# Fitting a nanobody to a cyanobacterial DUF5331 protein

How can a binder cover exposed leucines and phenylalanines while also accommodating the charged groups beside them? That is the chemical problem at this site on a DUF5331 domain-containing protein from Cyanophyceae, where helices and loops present both kinds of side chain. Every structure and binding effect here is computed, so however believable, none is a measurement.

Target sequence: MAFFDNFTASIRQKWLDYFQANKAWLLLQMEVKSNKTPDGGRRPASALILGVVNALEPKLGNLMVPFFKLNADEDALVDVLGLNFDPERELNPNGETPAIASPGQPTGVSRLLPDGEDDL

Starting nanobody: EVQLVESGGGLVQPGGSLRLSCAASGVNIRYQPIGWFRQAPGKGREFVATHVETSTGIRTNYADSVKGRFTISRDNAGNSVYLQMNSLRAEDTAVYYCLFLNLLLDSDLQAIEYWGQGTQVTVSS

Structure prediction before any mutation:
């Protein structure tokens, strides 16, 4: 439990870092094929995510074999790993949801310093 | 120590019903994949049903031979898994095992399979 929770948090961050670094082509690929996410967003297909995260964490292959012996599908494995979310929303939480501007941060200003810090 | 204890097997007539239970101890089964397999004499273990619960929902799968007749369910509070078997047939005669896939991985991320000792289901007139 503590190890698995820490592992899934680590793999989540590796996936987000990968998505941000590769956003240009991943967004284009998602126009061809994407999965809807429970939060109302979209994500890459499960096979793409699993391939990427297994490359980023090679030991993940040791989990995949017994998981697929249970006759579970790849979407279920993405869920179990905690990756069934829209990475664009996680990288930019104000981009695709209604933004609630704080009183000290005008939404009409082109320079949004607090948002810029959050984007890092 | 992780233990899985199956119960609810027995002798039943064709068309009858049984409900199998699998009680887990030494581990919390929430968010862990759980399934049922069965083994007829002289054959390998074959898949029956799986239940995967995630924070976003529940996913279940069934072997084609049992689809529509068997239902897998989970009781997280009781740390138990169930298999409701309806419209039983002679071909359902087997030892039924529950499987728990423990995703509390070691440093090599090796998922650990825990199996119960099995419960006998015999469908005979």
């Amino acid at each position: 439990m503590a190890f698995f929770d820490n592992f899934t948090a680590s793999i989540r961050q590796k996936w987000l870092d990968y998505f941000q670094a590769n956003k240009a082509w991943l967004l284009l690929q998602m126009e061809v094929k994407s999965n809807k996410t429970p939060d109302g967003g979209r994500r890459p297909a499960s096979a793409l995510i699993l391939g990427v995260v297994n490359a980023l964490e090679p030991k993940l292959g040791n989990l995949m074999v017994p998981f697929f012996k249970l006759n579970a599908d790849e979407d279920a494995l993405v869920d179990v790993l905690g990756l069934n979310f829209d990475p664009e929303r996680e990288l930019n939480p104000n981009g695709e949801t209604p933004a609630i501007a704080s009183p000290g941060q005008p939404t009409g200003v082109s320079r949004l310093l607090p948002d810029g810090e959050d984007d890092l | 120590e992780v233990q899985l204890v199956e119960s609810g097997g027995g002798l039943v007539q064709p068309g009858g019903s049984l409900r199998l239970s699998c009680a887990a101890s030494g581990v919390n089964i929430r968010y862990q994949p759980i399934g049922w397999f069965r083994q007829a004499p002289g054959k390998g273990r074959e898949f029956v049903a799986t239940h995967v619960e995630t924070s976003t929902g529940i996913r279940t799968n069934y072997a084609d031979s049992v689809k529509g007749r068997f239902t897998i369910s989970r009781d997280n509070a009781g740390n138990s898994v169930y298999l409701q078997m309806n419209s039983l047939r002679a071909e359902d005669t087997a030892v039924y095992y529950c499987l728990f896939l423990n995703l509390l991985l070691d440093s090599d991320l090796q998922a650990i399979e825990y199996w119960g000792q099995g419960t006998q289901v015999t469908v005979s007139s």

Numbering runs sequentially along each chain and follows no antibody scheme. All swaps are in the binder, and each design is built on and compared with the current lead, initially the starting nanobody.

## The three CDR loops and the target's helices

Design 1. Which way does affinity move with P to E at position 33, T to N at 56 and L to I at 101?

Result: Downward, in the prediction. In the lead, P33 (CDR1) and L101 (CDR3) cover the target's F67 and L70, while T56 (CDR2) hydrogen-bonds to target D79. The variant cannot be placed reliably, so its contacts are unknown. A charge beside that greasy patch is one possible cause.

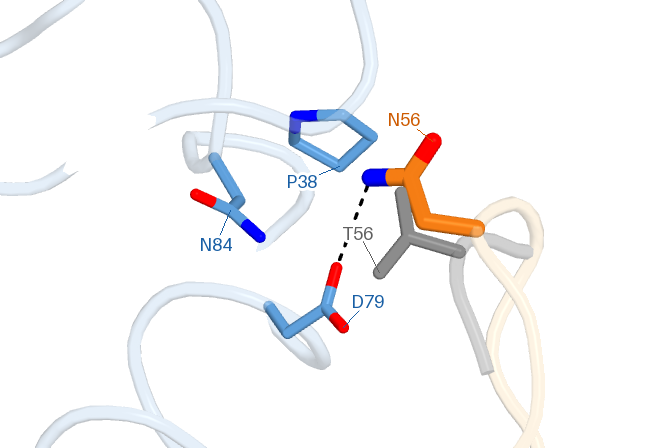
T to N at binder position 56 near target P38, D79 and N84, with the old side chain gray, the new one orange and target residues blue. Only one of the repeated predictions is pictured each time, with dashes for its possible hydrogen bonds; the discussion ignores those that don't recur across predictions.

Design 2. How would S to P at position 55 and L to F at 105 change the interaction?

Result: They are predicted to strengthen it, making this the current lead. S55 has no lasting contact, whereas P55 rests against target F3 and D79. L105 only grazes target F3, but F105 reaches target F4, F7 and L63. Both rings plausibly bury more nonpolar surface. Binder E113 also gains a salt bridge to target K69.

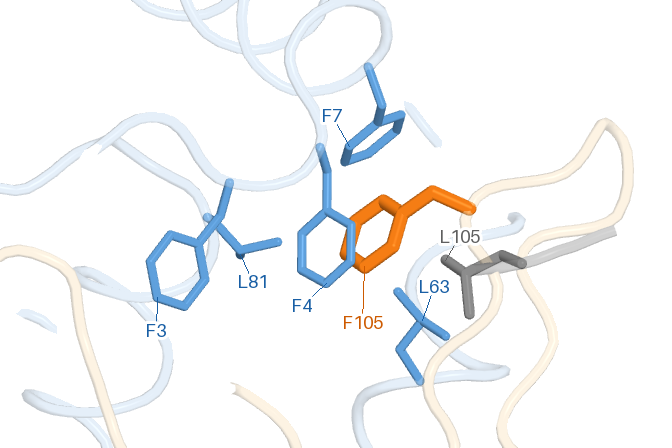
L to F at position 105, with target F3, F4, F7, L63 and L81.

Design 3. What would you expect from G to Y at position 35 and A to L at 111?

Result: Expect much weaker binding. G35 sits at the edge of target L70, and A111 lies against target L63 and P66. Both replacements are far bulkier and may crowd the interface, but no trustworthy arrangement emerges to check this.

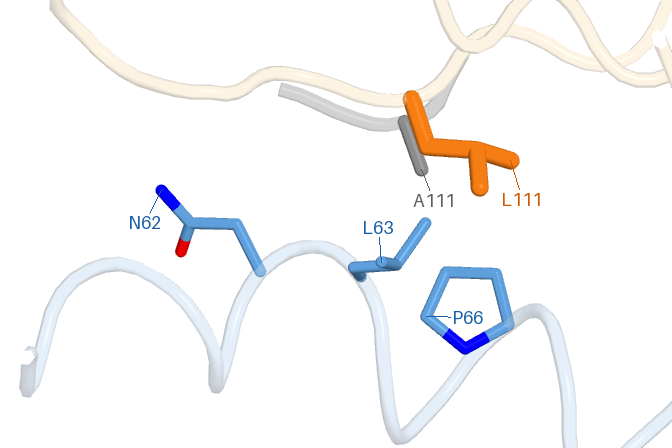
A to L at position 111, with target N62, L63 and P66.

Design 4. Where does affinity go with P to R at position 33, G to T at 35 and P to S at 55?

Result: Sharply downward, by computation. The swaps put a long, charged side chain where P33 meets target F67 and L70, add bulk near L70, and remove the ring touching target F3 and D79. Any could matter, and the modelled complex is too uncertain to show new contacts.

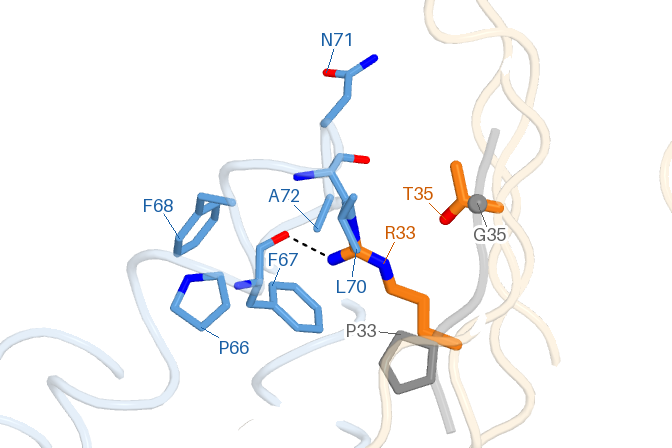
P to R at position 33 and G to T at 35, with target P66, F67, F68, L70, N71 and A72.

Design 5. How would L to N at position 104, S to D at 107 and A to V at 111 alter the interaction?

Result: They would strengthen it in the model, and this becomes the current lead. V111 keeps alanine's contacts with target L63 and P66 and adds N62, suggesting room for modest growth. N104 gives up a faint contact with target L63, and D107 loses a backbone hydrogen bond to target K59. Valine is an appealing explanation, though it is not tested alone.

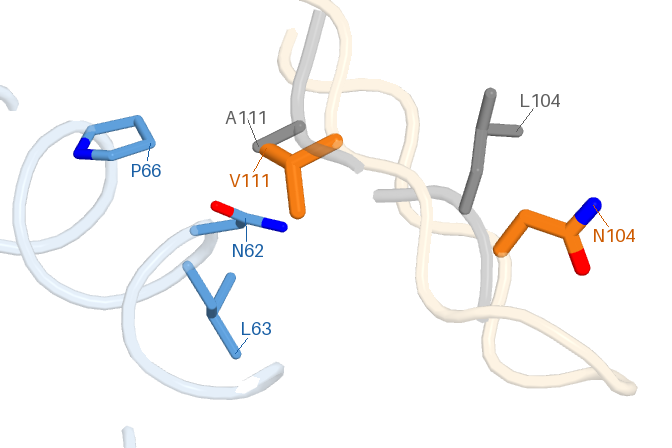
A to V at position 111 and L to N at 104, with target N62, L63 and P66.

Design 6. What should you expect from L to Y at position 99 and L to I at 103?

Result: Expect stronger binding, and carry both swaps into the current lead. Position 99 still meets target L70, and 103 still meets target L63. Nearby, binder L101 gains contact with target F67 and D108 with target K59, while V111 leaves target P66. The new shapes may seat CDR3 better, but the contacts give no clear reason.

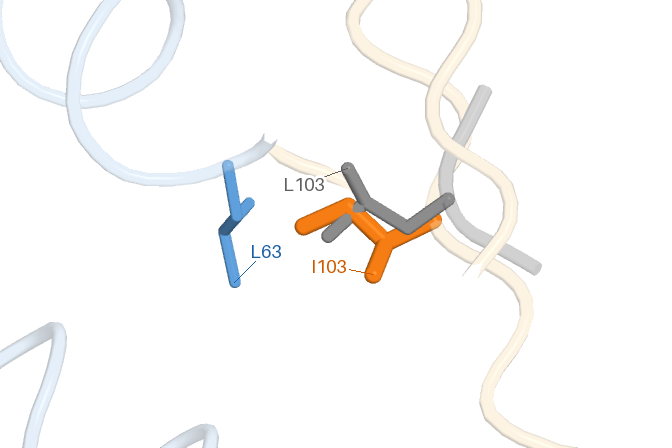
L to I at position 103, with target L63.

## Around the target's D79 and N-terminus

Design 7. Which way does affinity move with I to V at position 34, E to D at 53 and P to N at 55?

Result: Downward, as predicted. Position 34 stays marginal to target L70, and the shorter D53 loses a faint touch on target V80. N55 leaves target F3 and only brushes D79, against which binder T56 also stops nestling. Losing proline's nonpolar, rigid ring may loosen CDR2.

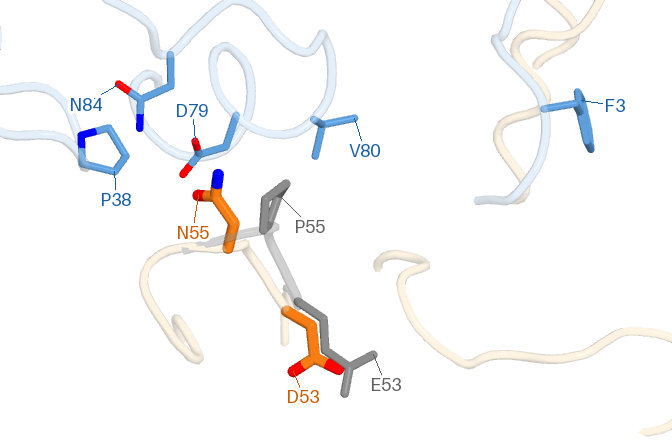
P to N at position 55 and E to D at 53, with target F3, P38, D79, V80 and N84.

Design 8. How would I to V at position 34, V to L at 52 and D to K at 106 change the interaction?

Result: The model has them strengthening it, so all three enter the current lead. V34 makes no regular contact, while the longer L52 turns a glancing touch on target F67 into firm contact. D106 holds a negative charge near target D5; K106 instead lies against D5 and keeps backbone bonding to target N6. Relief of repulsion plausibly helps, although no salt bridge appears there.

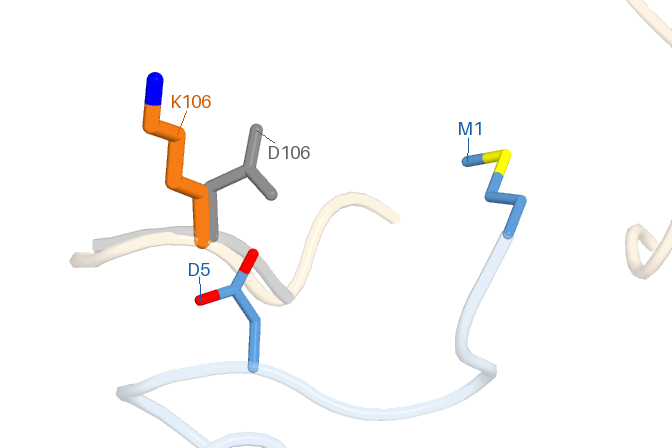
D to K at position 106, with target M1 and D5.

Design 9. What would you expect from E to N at position 53, T to S at 56 and K to G at 106?

Result: Expect weaker binding. N53 loses a slight touch on target F3. S56 still hydrogen-bonds to target D79 and adds N84, but lacks threonine's methyl group and its snug fit against target P38 and D79. G106 trades contacts with target D5 and N6 for a backbone bond to F7. The extra bonding apparently cannot offset the losses.

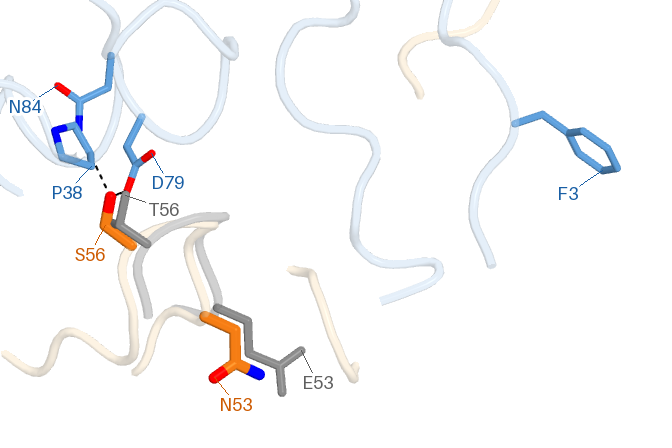
T to S at position 56 and E to N at 53, with target F3, P38, D79 and N84.

Design 10. Where does affinity go with T to G at position 54, F to T at 105 and K to D at 106?

Result: Steeply downward, in the prediction. G54 loses threonine's hydrogen bond to target D79. In the lead, F105 nestles among target F7, T8, L63, V80 and L81; the small T105 reaches only F7. D106 drops its hold on target D5 and N6, perhaps through repulsion. Several anchors go together, so the blame cannot be divided.

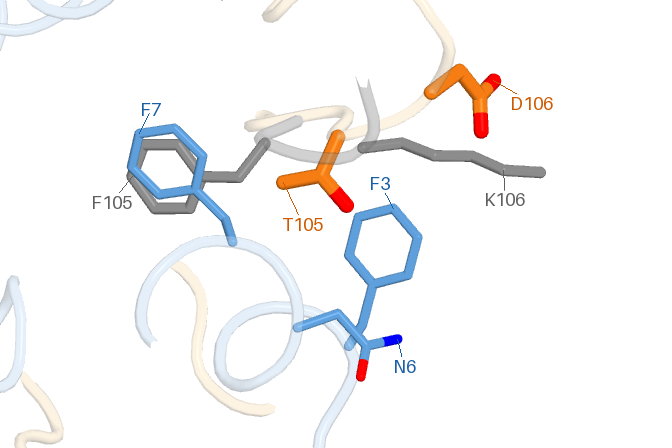
F to T at position 105 and K to D at 106, with target F3, N6 and F7 and the old binder laid onto the new pose.

## The F67 and L70 patch and its surroundings

Design 11. How would P to Y at position 33, Y to N at 99 and D to Y at 107 affect the interaction?

Result: They are predicted to weaken it greatly. Y33 keeps target F67 and L70 and even hydrogen-bonds to L70's backbone. However, the small, polar N99 hardly reaches L70, and binder T50 loses it too. Y107 forfeits aspartate's hydrogen bond to target N6. Poorer cover of L70 may be part of the cost.

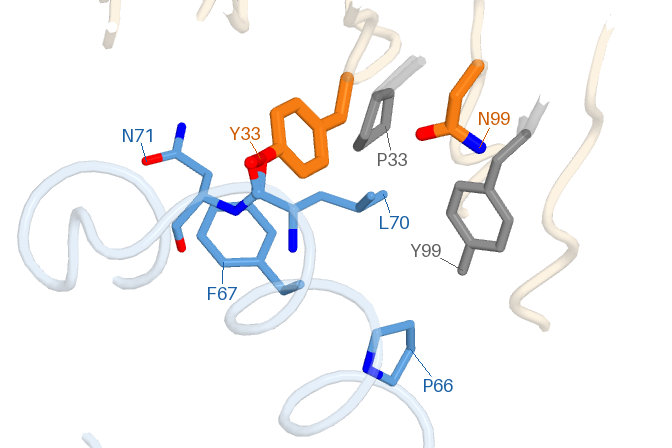
P to Y at position 33 and Y to N at 99, with target P66, F67, L70 and N71.

Design 12. What should you expect from P to I at position 33, L to I at 101 and K to L at 106?

Result: Expect far weaker binding. I33 retains proline's partners, while I101 keeps target P66 but exchanges F67 for L70. L106 only skims target D5 and loses the backbone bonds to N6, and neighboring binder F105 leaves target L63 and L81. The damage seems to spread along CDR3.

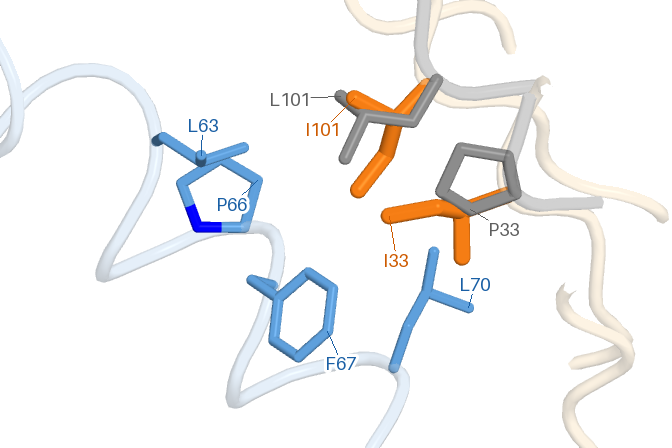
L to I at position 101 and P to I at 33, with target L63, P66, F67 and L70.

Design 13. Which way does affinity move with T to S at position 56, Y to L at 99 and K to G at 106?

Result: Downward, by computation. S56 again preserves hydrogen bonding to target D79 but loses target P38. G106 bonds through its backbone to target D5 and F7, with no side chain to lay against D5. L99 still meets target L70, yet binder L101 slips from target F67 to L70, so tyrosine may help position its neighbor.

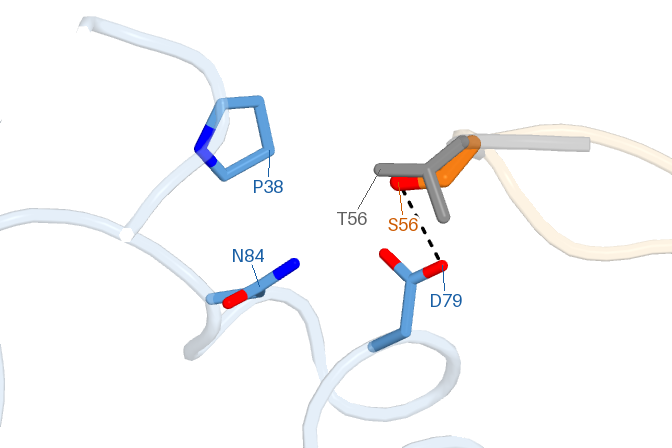
T to S at position 56, with target P38, D79 and N84.

## Where CDR2 and CDR3 meet the target

Design 14. How would P to T at position 55, L to I at 101 and V to I at 111 change the interaction?

Result: They would weaken it in the model. T55 hydrogen-bonds to target D79 but gives up proline's contacts with F3 and F4. I101 again trades target F67 for L70, while I111 keeps valine's partners. The binder shifts, and its R59 loses the salt bridge to D79, suggesting the new bond is poor compensation.

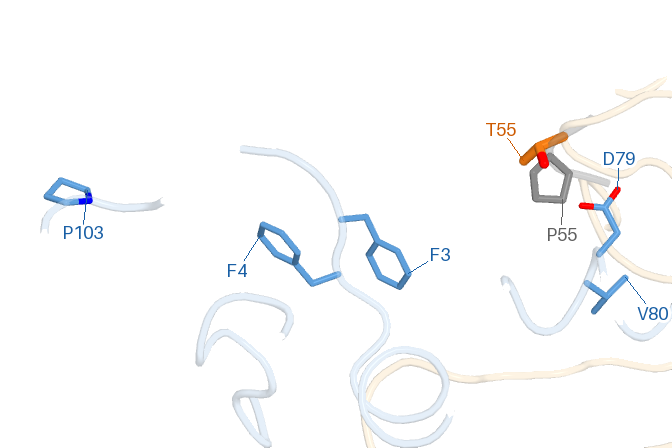
P to T at position 55, with target F3, F4, D79, V80 and P103.

Design 15. What would you expect from R to K at position 59, L to M at 101 and F to Y at 105?

Result: Expect much weaker binding. K59 keeps arginine's charge but loses its salt bridges to target D73 and D79, perhaps for want of the broad guanidinium group. M101 retains target P66 and F67 and adds L70. Y105 leaves phenylalanine's pocket and only grazes target F3 and F7; its hydroxyl may be hard to bury. Binder K106 and D107 also lose bonds to target N6.

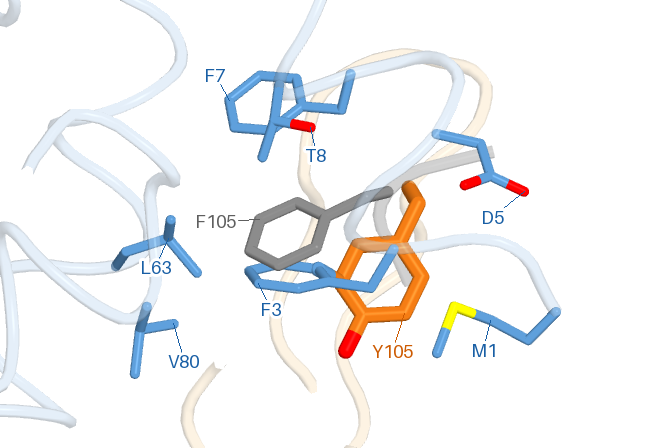
F to Y at position 105, with target M1, F3, D5, F7, T8, L63 and V80.

Design 16. Where does affinity go with Y to L at position 99 and K to S at 106?

Result: Downward, in the prediction. L99 keeps target L70, but binder L101 once more slips off target F67. The short S106 makes only faint contact with target D5 and F7, and binder F105 loses target L63 and its backbone bond to F7. Either swap could be unsettling CDR3.

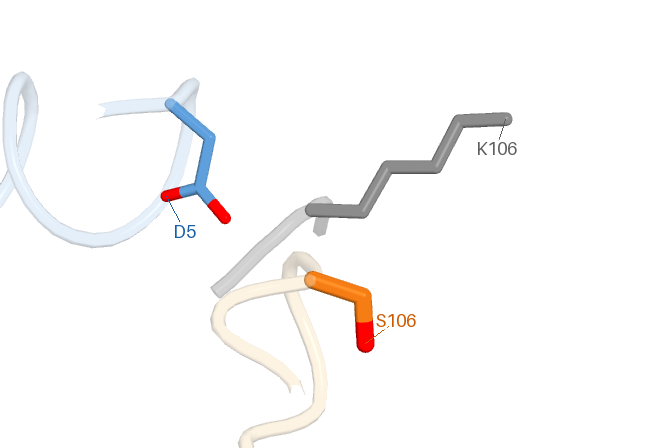
K to S at position 106, with target D5.

## What this target asks of a binder

Design 8 is the best overall, combining its swaps with those of designs 2, 5 and 6. It is predicted to bind far better than the start, with moderate confidence in the modelled interface.

Final sequence: EVQLVESGGGLVQPGGSLRLSCAASGVNIRYQPVGWFRQAPGKGREFVATHLETPTGIRTNYADSVKGRFTISRDNAGNSVYLQMNSLRAEDTAVYYCYFLNINFKDDLQVIEYWGQGTQVTVSS

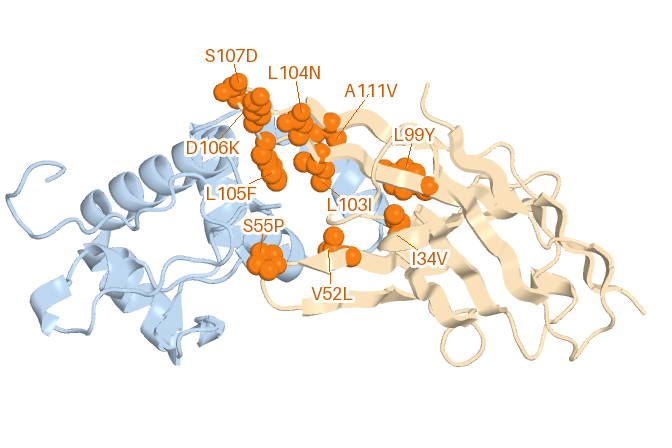
The whole final complex, with the target pale blue, the binder pale orange and side chains that differ from the start as orange spheres.

The predictions favor close nonpolar cover of the target's P66, F67 and L70, supplied by binder P33, L52, Y99 and L101 with framework F37, F47 and T50. They favor phenylalanine at 105 in the pocket lined by target F7, L63, V80 and L81, with branched I103 and V111 against L63 and proline at 55 against F3 and F4.

Around the acidic groups, they favor threonines at 54 and 56 bonding to target D79, arginine at 59 bridging D73 and D79, and lysine at 106 beside D5. Binder D108 and E113 supply opposite charges for target K59 and K69.

The predictions argue against charge at 33, added bulk at 35, polar replacements at 55 or 105, and acidic or short side chains at 106. Even conservative swaps, such as isoleucine at 101 or lysine at 59, appear only in weaker designs. Because swaps always come in groups, these preferences remain inferences.